The target was a DUF4439 domain-containing protein from Propionibacteriales.

Target sequence: MSDREVAGLQEALAGVHAAIWGYGVLTPQLGSDDRSRGESTIELYRELRERLRTLVRARHATPVAGDAGYRLPFQVTGGRSARRLAAYLEDGCAGVFADLVAAATTSSVRTIGADLLADCARRRLEWGADQVAFPGVAHPPGAAPTPTRPASPSASRRVSGAGSRQR

Starting minibinder sequence: DEEFDEDEKENFKIVLFALRKIFKSSSFDPEILEEAFELIAKKFKLNPEGKKIVEKIYKKELKRIEKKKE

Here is the predicted structure of the unmutated complex.
């Protein structure tokens, strides 16, 4: 059964949609030294979006669409906050790609998830995220909400009728 | 002062961060996690000492998770 794998691909795709949106918000706020990195990264995520859509379709599912709106975890008012948002987006994407690795039931999807996770880890560091101390010191701070999803308690969507929740 | 130059320190940080993200995943399967660790470590070409350090952390985390299942 690959239902778990397809769900992982869909969650990864949803994270990529949010990352594209977030990079669109932050890139105009980057300083000149960082502007081309933001532009290159949003393009990488657009290509990844299409790759993930292809993988989802190959598994006979409909790729999820982007959400109608997203929330920023903080205001983006200049280069420093833009870099901070970029690192925040990469941290969240690393999380969904780690979940994809765990959900994968094929070696090919597991390899893709691992590569994507590693690329997020590198980009996060390049944006100037907190330094991870050498072994035995660092623990991931798990308190922040996913940077790419609405934090509001929005009934999380009225699923179009899948499971009738009978009483 | 360490045996790692700056590029090796960055690769170590990247691998360590990625490994910890894998351990935070809601699904846990040691075989899958080990395969992912090897893929990531290979991608960044850790030197043998760096790989041993990350592997030690990986095995320590596995034991911690196994104790939580009790």
């Amino acid at each position: 059964m690959s239902d778990r794998e397809v769900a992982g691909l869909q969650e990864a795709l949803a994270g990529v949609h949010a990352a594209i949106w977030g990079y669109g918000v932050l890139t105009p706020q980057l300083g000149s030294d960082d502007r081309s990195r933001g532009e290159s990264t949003i393009e990488l995520y657009r290509e990844l979006r299409e790759r993930l859509r292809t993988l989802v379709r190959a598994r006979h599912a409909t790729p999820v669409a982007g959400d109608a709106g997203y929330r920023l975890p903080f205001q983006v008012t200049g280069g420093r906050s833009a870099r901070r948002l970029a690192a925040y987006l990469e941290d969240g994407c690393a999380g969904v790609f780690a979940d994809l690795v765990a959900a994968a039931t094929t070696s090919s999807v597991r390899t893709i998830g691992a590569d994507l996770l590693a690329d997020c880890a590198r980009r996060r560091l390049e944006w100037g995220a907190d330094q991870v101390a050498f072994p035995g010191v660092a623990h991931p701070p798990g308190a922040a909400p996913t940077p790419t999803r609405p934090a509001s308690p929005s009934a999380s969507r009225r699923v179009s009728g899948a499971g009738s929740r009978q009483r | 002062d360490e045996e790692f130059d700056e590029d090796e320190k960055e690769n170590f940080k990247i691998v360590l961060f990625a490994l910890r993200k894998i351990f935070k995943s809601s699904s846990f399967d040691p075989e899958i996690l080990e395969e992912a660790f090897e893929l990531i470590a290979k991608k960044f070409k850790l030197n043998p000492e760096g790989k041993k350090i990350v592997e030690k952390i990986y095995k320590k985390e596995l034991k911690r998770i196994e104790k939580k299942k009790e």

All structures were computed, and every effect on binding was a judgement from the modelled interface rather than a measurement.

The first design carried I22L, in the binder's first helix, and its predicted affinity was higher than that of the starting sequence. I22 had packed against target L117, whereas leucine also reached A98 and V101. Branching farther from the backbone probably let it cover more of this hydrophobic patch. The design became the running best, the parent and point of comparison for subsequent designs until replaced.

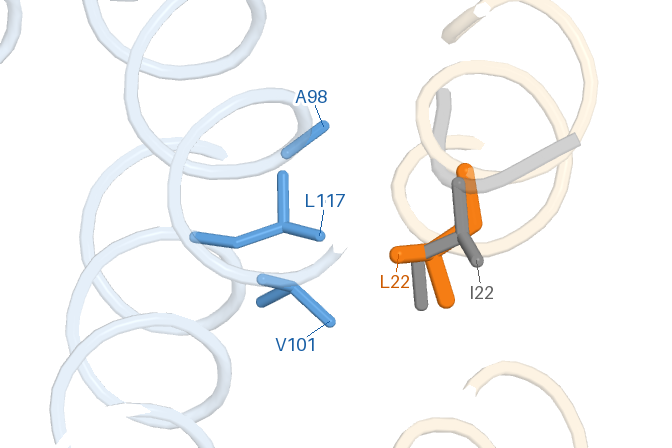
I22L beside target A98, V101 and L117, with the old binder overlaid on the new pose; the old side chain is gray, the new one orange and the target blue. In every panel, a dashed line is a polar contact in that particular model; the text follows the consensus of the predictions, so the two can differ.

I32D, in the second helix, gave a large predicted loss. Isoleucine had packed against target V101 and R110. Aspartate formed a salt bridge with R110 but gave up V101, suggesting that an ion pair could not compensate for placing a charge against a nonpolar surface.

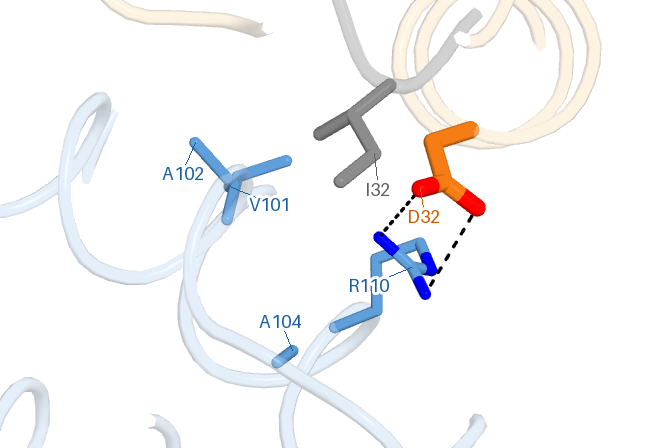
I32D with target V101, A102, A104 and R110.

With K13Q in the first helix, predicted affinity was about unchanged. Lysine had rested on target L125 and Q131; glutamine kept Q131, exchanged L125 for V132 and hydrogen-bonded to the V132 backbone. The trade appeared even, and K13 was retained.

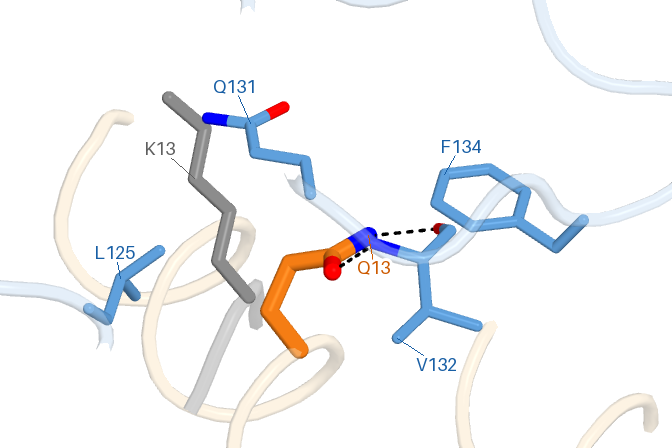
K13Q with target L125, Q131, V132 and F134.

I14V/F44L, which shrank a hydrophobic side chain in each of the first two helices, was predicted to bind better. V14 kept target A121 and R122 but lost L125, while L44 kept A118 and released R122. Binder N11 gained a hydrogen bond to R122, and binder K43 gained contact with target D115. The smaller side chains may have made room for these interactions, although their separate contributions were unknown. Both substitutions joined I22L in the running best.

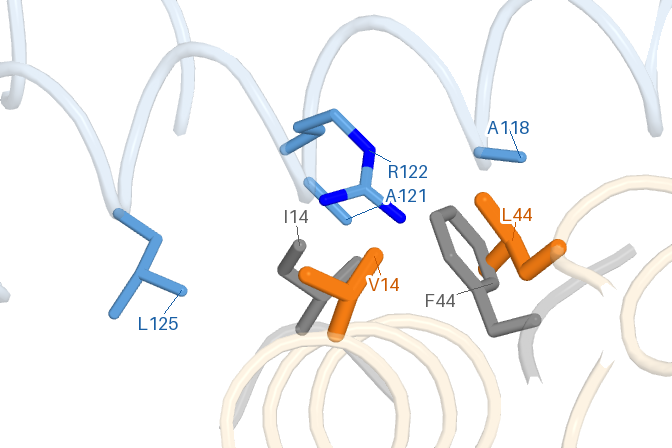
I14V/F44L with target A118, A121, R122 and L125.

The predicted effect of N11I was strongly negative. Isoleucine could not reproduce the hydrogen bond from this first-helix position to target R122 and made no persistent contact in its place. A polar partner for the arginine therefore seemed important.

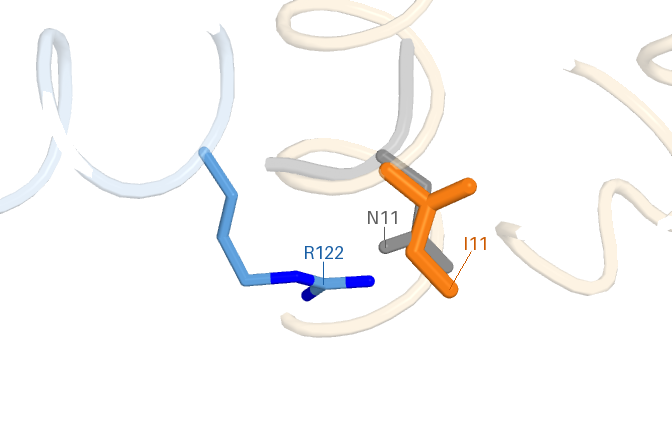
N11I with target R122.

E35A, in the second helix, was predicted to be roughly neutral and was not adopted. Glutamate had packed against target R110 and formed a salt bridge with it, whereas alanine only grazed it. The ion pair was apparently dispensable.

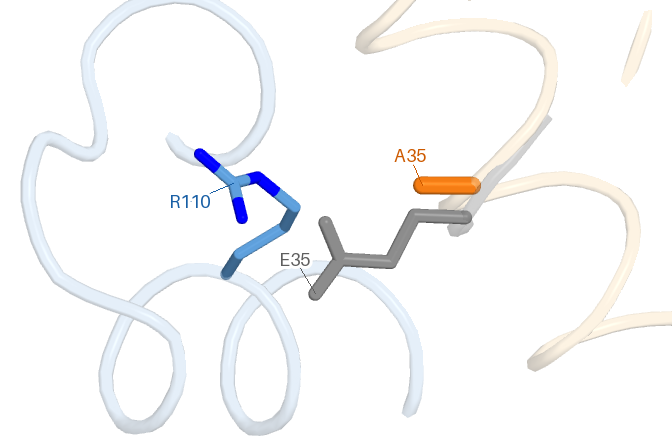
E35A with target R110.

At the same position, E35D was expected to hurt. Aspartate kept the salt bridge to target R110 but not the packing. Because alanine had been tolerated with neither, lost packing was an insufficient explanation. Aspartate's lower helix propensity, or the geometry imposed by a shorter bridge, may have been responsible.

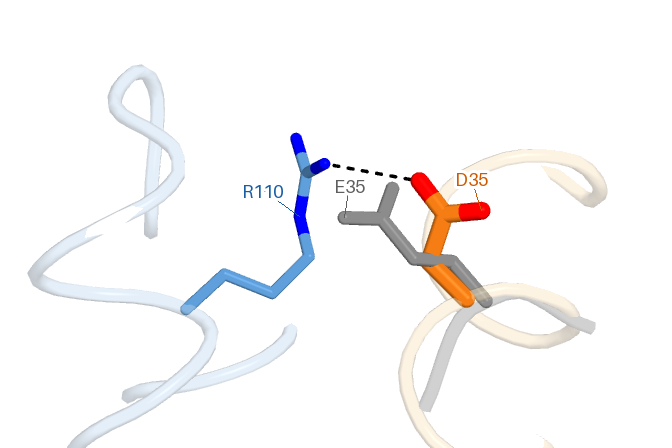
E35D with target R110.

K21H/K43M was predicted to bind much worse. In the first helix, H21 still hydrogen-bonded to target D91 and touched A94 and G95, but lacked the lysine's salt bridge to D91 and packing on L117. In the second, M43 lay against target A114 and D115, losing A118 and the salt bridge to D119. Removing positive charge opposite these aspartates was a plausible cause, but the pair did not show which substitution mattered.

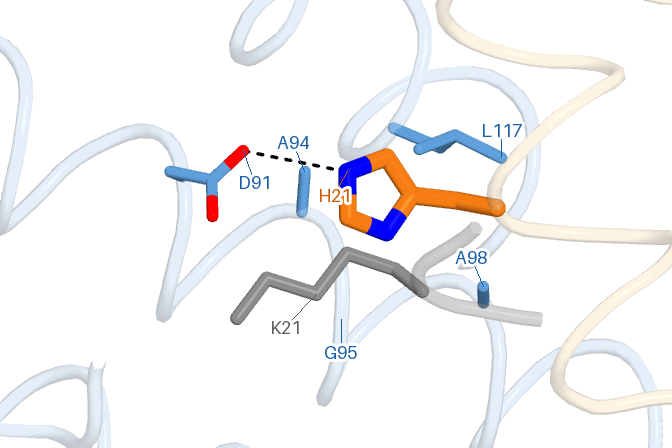
K21H, from the K21H/K43M design, with target D91, A94, G95, A98 and L117.

K43V alone produced a large predicted loss. Lysine had stretched across target D115 and A118 to pair with D119; the short, uncharged valine lost that salt bridge and scarcely reached the other residues. Together with the methionine design, this suggested that position 43 needed both length and positive charge.

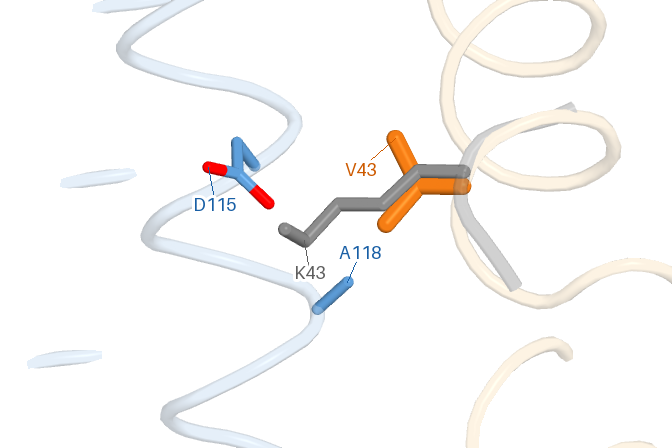
K43V with target D115 and A118, the old binder overlaid on the new pose.

Predicted affinity was far lower with I32E. Glutamate held neither of the isoleucine's contacts with target V101 and R110, the binder shifted, and binder F17 lost its packing on target D91 and A94. As with aspartate, a carboxylate seemed poorly suited to this site despite the nearby arginine.

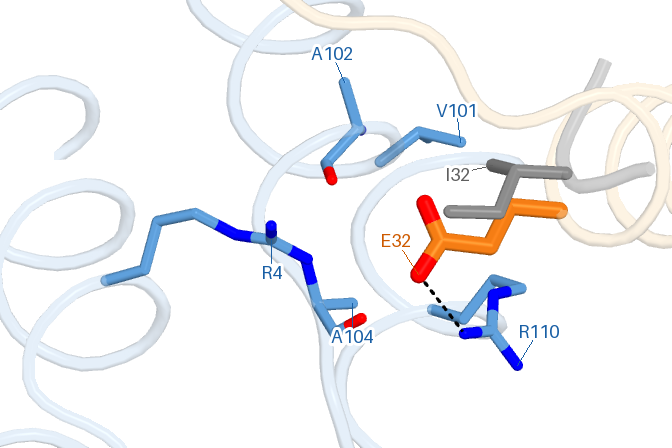
I32E with target R4, V101, A102, A104 and R110.

K13T/I32T left predicted binding essentially unchanged and was not carried forward. T13 kept the lysine's contact with target L125 and added Q131, while T32 kept R110 but lost V101. Unless the substitutions offset each other, position 32 tolerated a small neutral side chain, which pointed to charge, more than loss of V101, as the problem with the acidic residues.

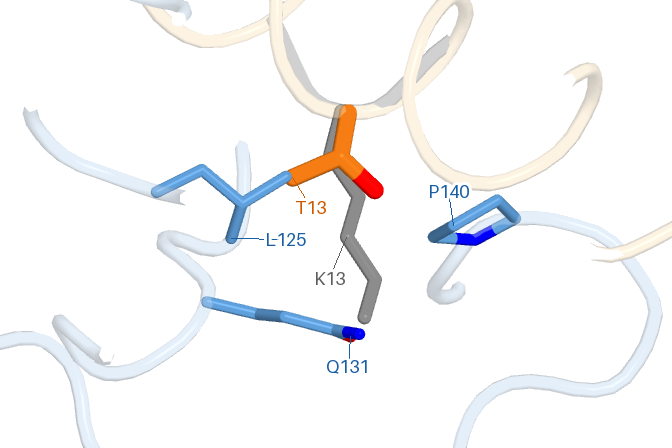
K13T, from the K13T/I32T design, with target L125, Q131 and P140, the old binder overlaid on the new pose.

K21A also had little predicted effect, and the lysine stayed. Alanine touched only target A94, giving up G95, L117 and both the salt bridge and backbone hydrogen bond to D91. Binder R20 picked up contact with target A133, perhaps compensating in part. The extensive contacts of K21 thus appeared nonessential, although this did not establish that histidine was harmless there.

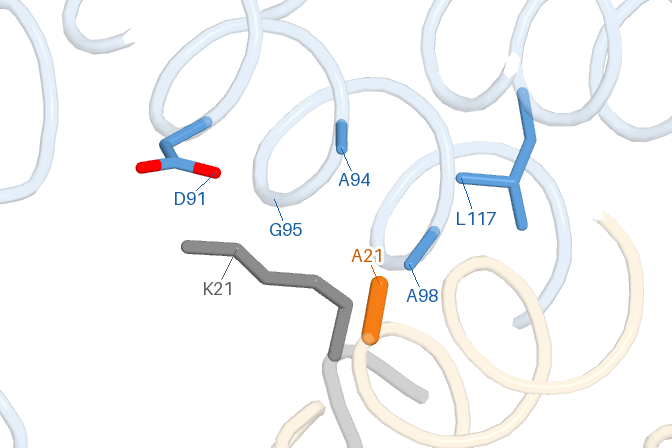
K21A with target D91, A94, G95, A98 and L117.

L44K, in the second helix, was predicted to bind worse. Lysine preserved the leucine's packing on target A118 and added a salt bridge to D119, but brought its charge close to target R122. Repulsion from the arginine may have outweighed the new pairing.

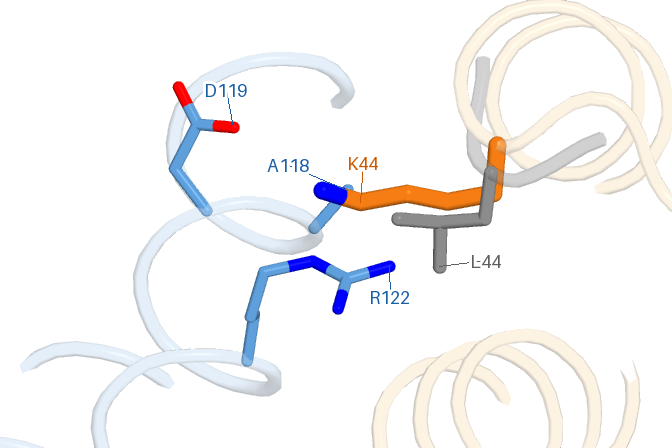
L44K with target A118, D119 and R122.

For L16K/R20Q, both in the first helix, the predicted effect was negative. Neither position held a persistent target contact before or after substitution. Elsewhere, binder L39 gained target R110, while binder E10, K21 and I40 lost target L125, G95 and L117, respectively. The contacts offered no direct explanation.

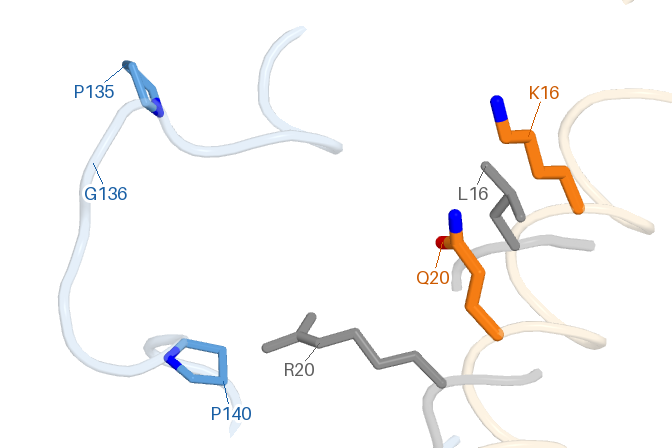
L16K/R20Q with target P135, G136 and P140.

K13Q/L16K had about the same predicted affinity as the running best and was set aside. Q13 packed on target L125 as the lysine had, and position 16 again made no lasting contact. Tolerance of L16K here suggested that R20Q contributed to the preceding loss, although it was not tested alone.

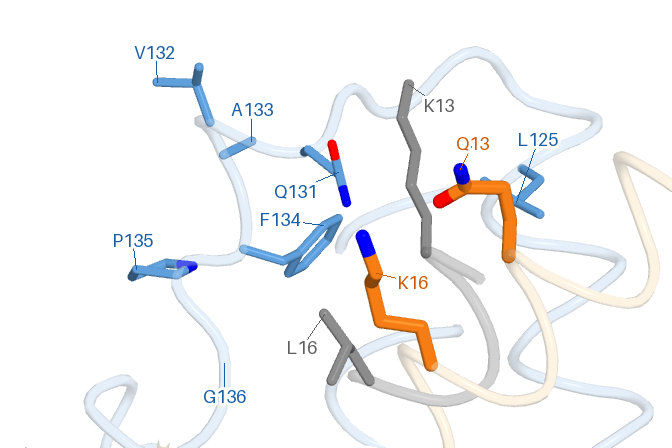
K13Q/L16K with target L125 and the Q131 to G136 segment.

I40L, in the second helix, gave a predicted gain. Leucine kept the isoleucine's contacts with target A114 and A118 but not L117. Binder L16 gained target F134 and binder L39 gained R110, while binder L44 lost A118. Since position 40 itself gained no partner, a better overall fit or leucine's higher helix propensity may have accounted for the result. I40L was added to the running best.

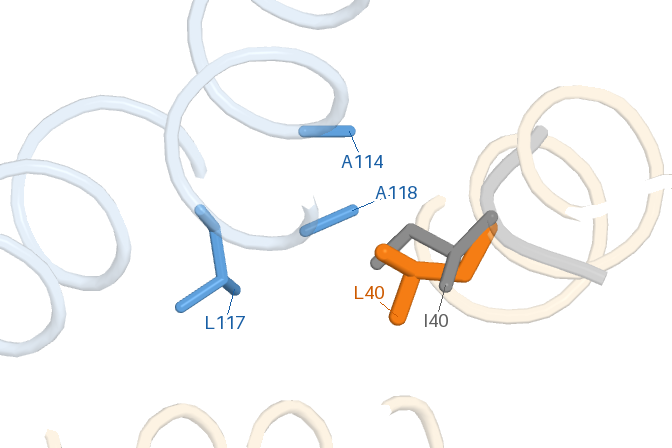
I40L with target A114, L117 and A118.

F17I/I32T was expected to hurt considerably. In the first helix, the F17 ring had spanned target D91, A94, A121, R124 and V132, of which isoleucine reached only A121. T32 kept target V101 but lost A102 and R110. Because I32T had been tolerated alongside K13T, removal of the broad aromatic ring was the likelier cause, though it was not isolated.

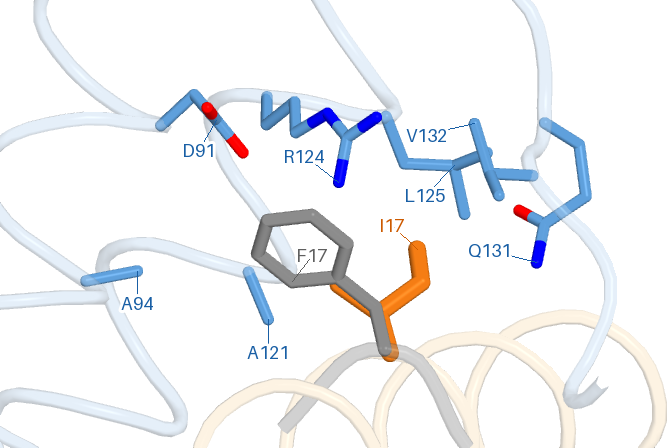
F17I, from the F17I/I32T design, with target D91, A94, A121, R124, L125, Q131 and V132.

Predicted affinity was lower with L39H in the second helix. Leucine had packed on target R110, T111 and A114; histidine kept A114 and hydrogen-bonded to D115. The binder also moved, separating its I32 from target V101 and A102 and removing the packing of its E35 on R110. The hydrogen bond apparently did not repay the disrupted packing.

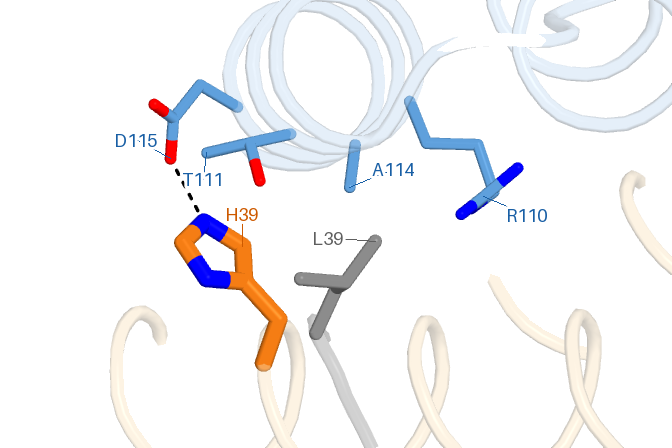
L39H with target R110, T111, A114 and D115.

A18E resulted in a large predicted loss. Alanine, in the first helix, had sat against target L117. The glutamate design could not be placed reliably on the target, so its contacts were unknown, but a larger, charged side chain probably could not fit against this hydrophobic surface.

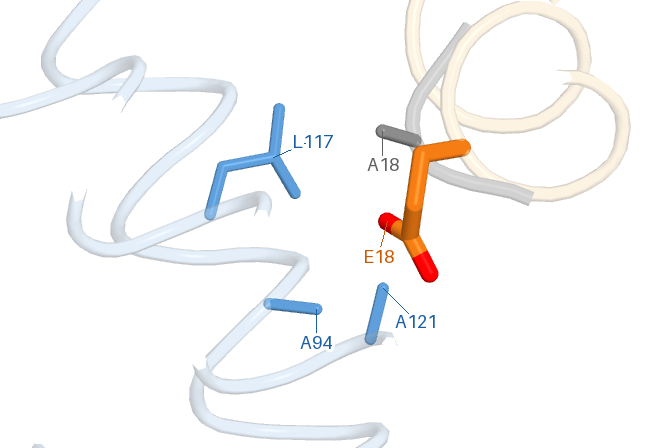
A18E with target A94, L117 and A121, the variant overlaid on the earlier design's pose.

The best design overall was I14V/I22L/I40L/F44L. It had a confidently modelled interface and was predicted to bind far better than the starting minibinder.

Final sequence: DEEFDEDEKENFKVVLFALRKLFKSSSFDPEILEEAFELLAKKLKLNPEGKKIVEKIYKKELKRIEKKKE

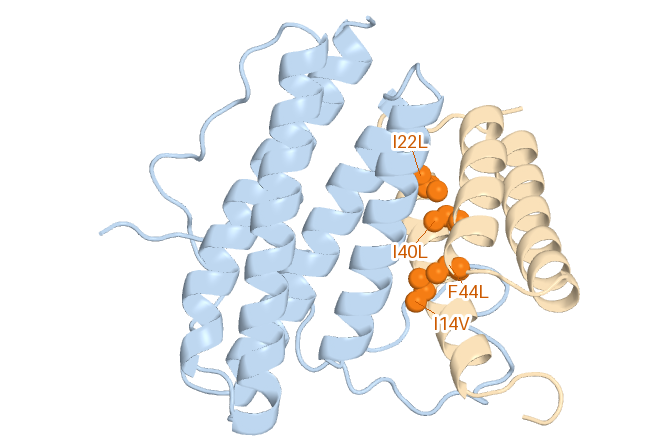
The final complex, with the target pale blue, the binder pale orange and the side chains that differ from the start as orange spheres.

The predictions favored a well-fitted hydrophobic core against the target's helices, refined by modest changes in side-chain shape. On the binder, this meant leucine at 22 against target A98, V101 and L117, alanine at 18 against L117, and leucines at 39 and 40 around A114. The smaller V14 and L44 were favored as a pair, and the aromatic F17 was probably needed between target A94, A121 and R124. Binder position 32 suited an uncharged residue, with isoleucine covering target V101 and A102. Binder L16, R20, F23, I57 and E61 also met the target loop from V132 to V137, but none was tested alone.

The polar residues with the best support were binder N11, hydrogen-bonded to target R122, and binder K43, paired with target D119. Binder K13 was replaceable, and the salt bridges from binder K21 and E35 could each be removed with little predicted effect. The predictions argued against acidic residues at binder positions 18 and 32, aspartate at 35, histidine at 39 and lysine at 44 beside target R122. A new salt bridge or hydrogen bond was not enough to raise predicted affinity when it disturbed packing or brought like charges together.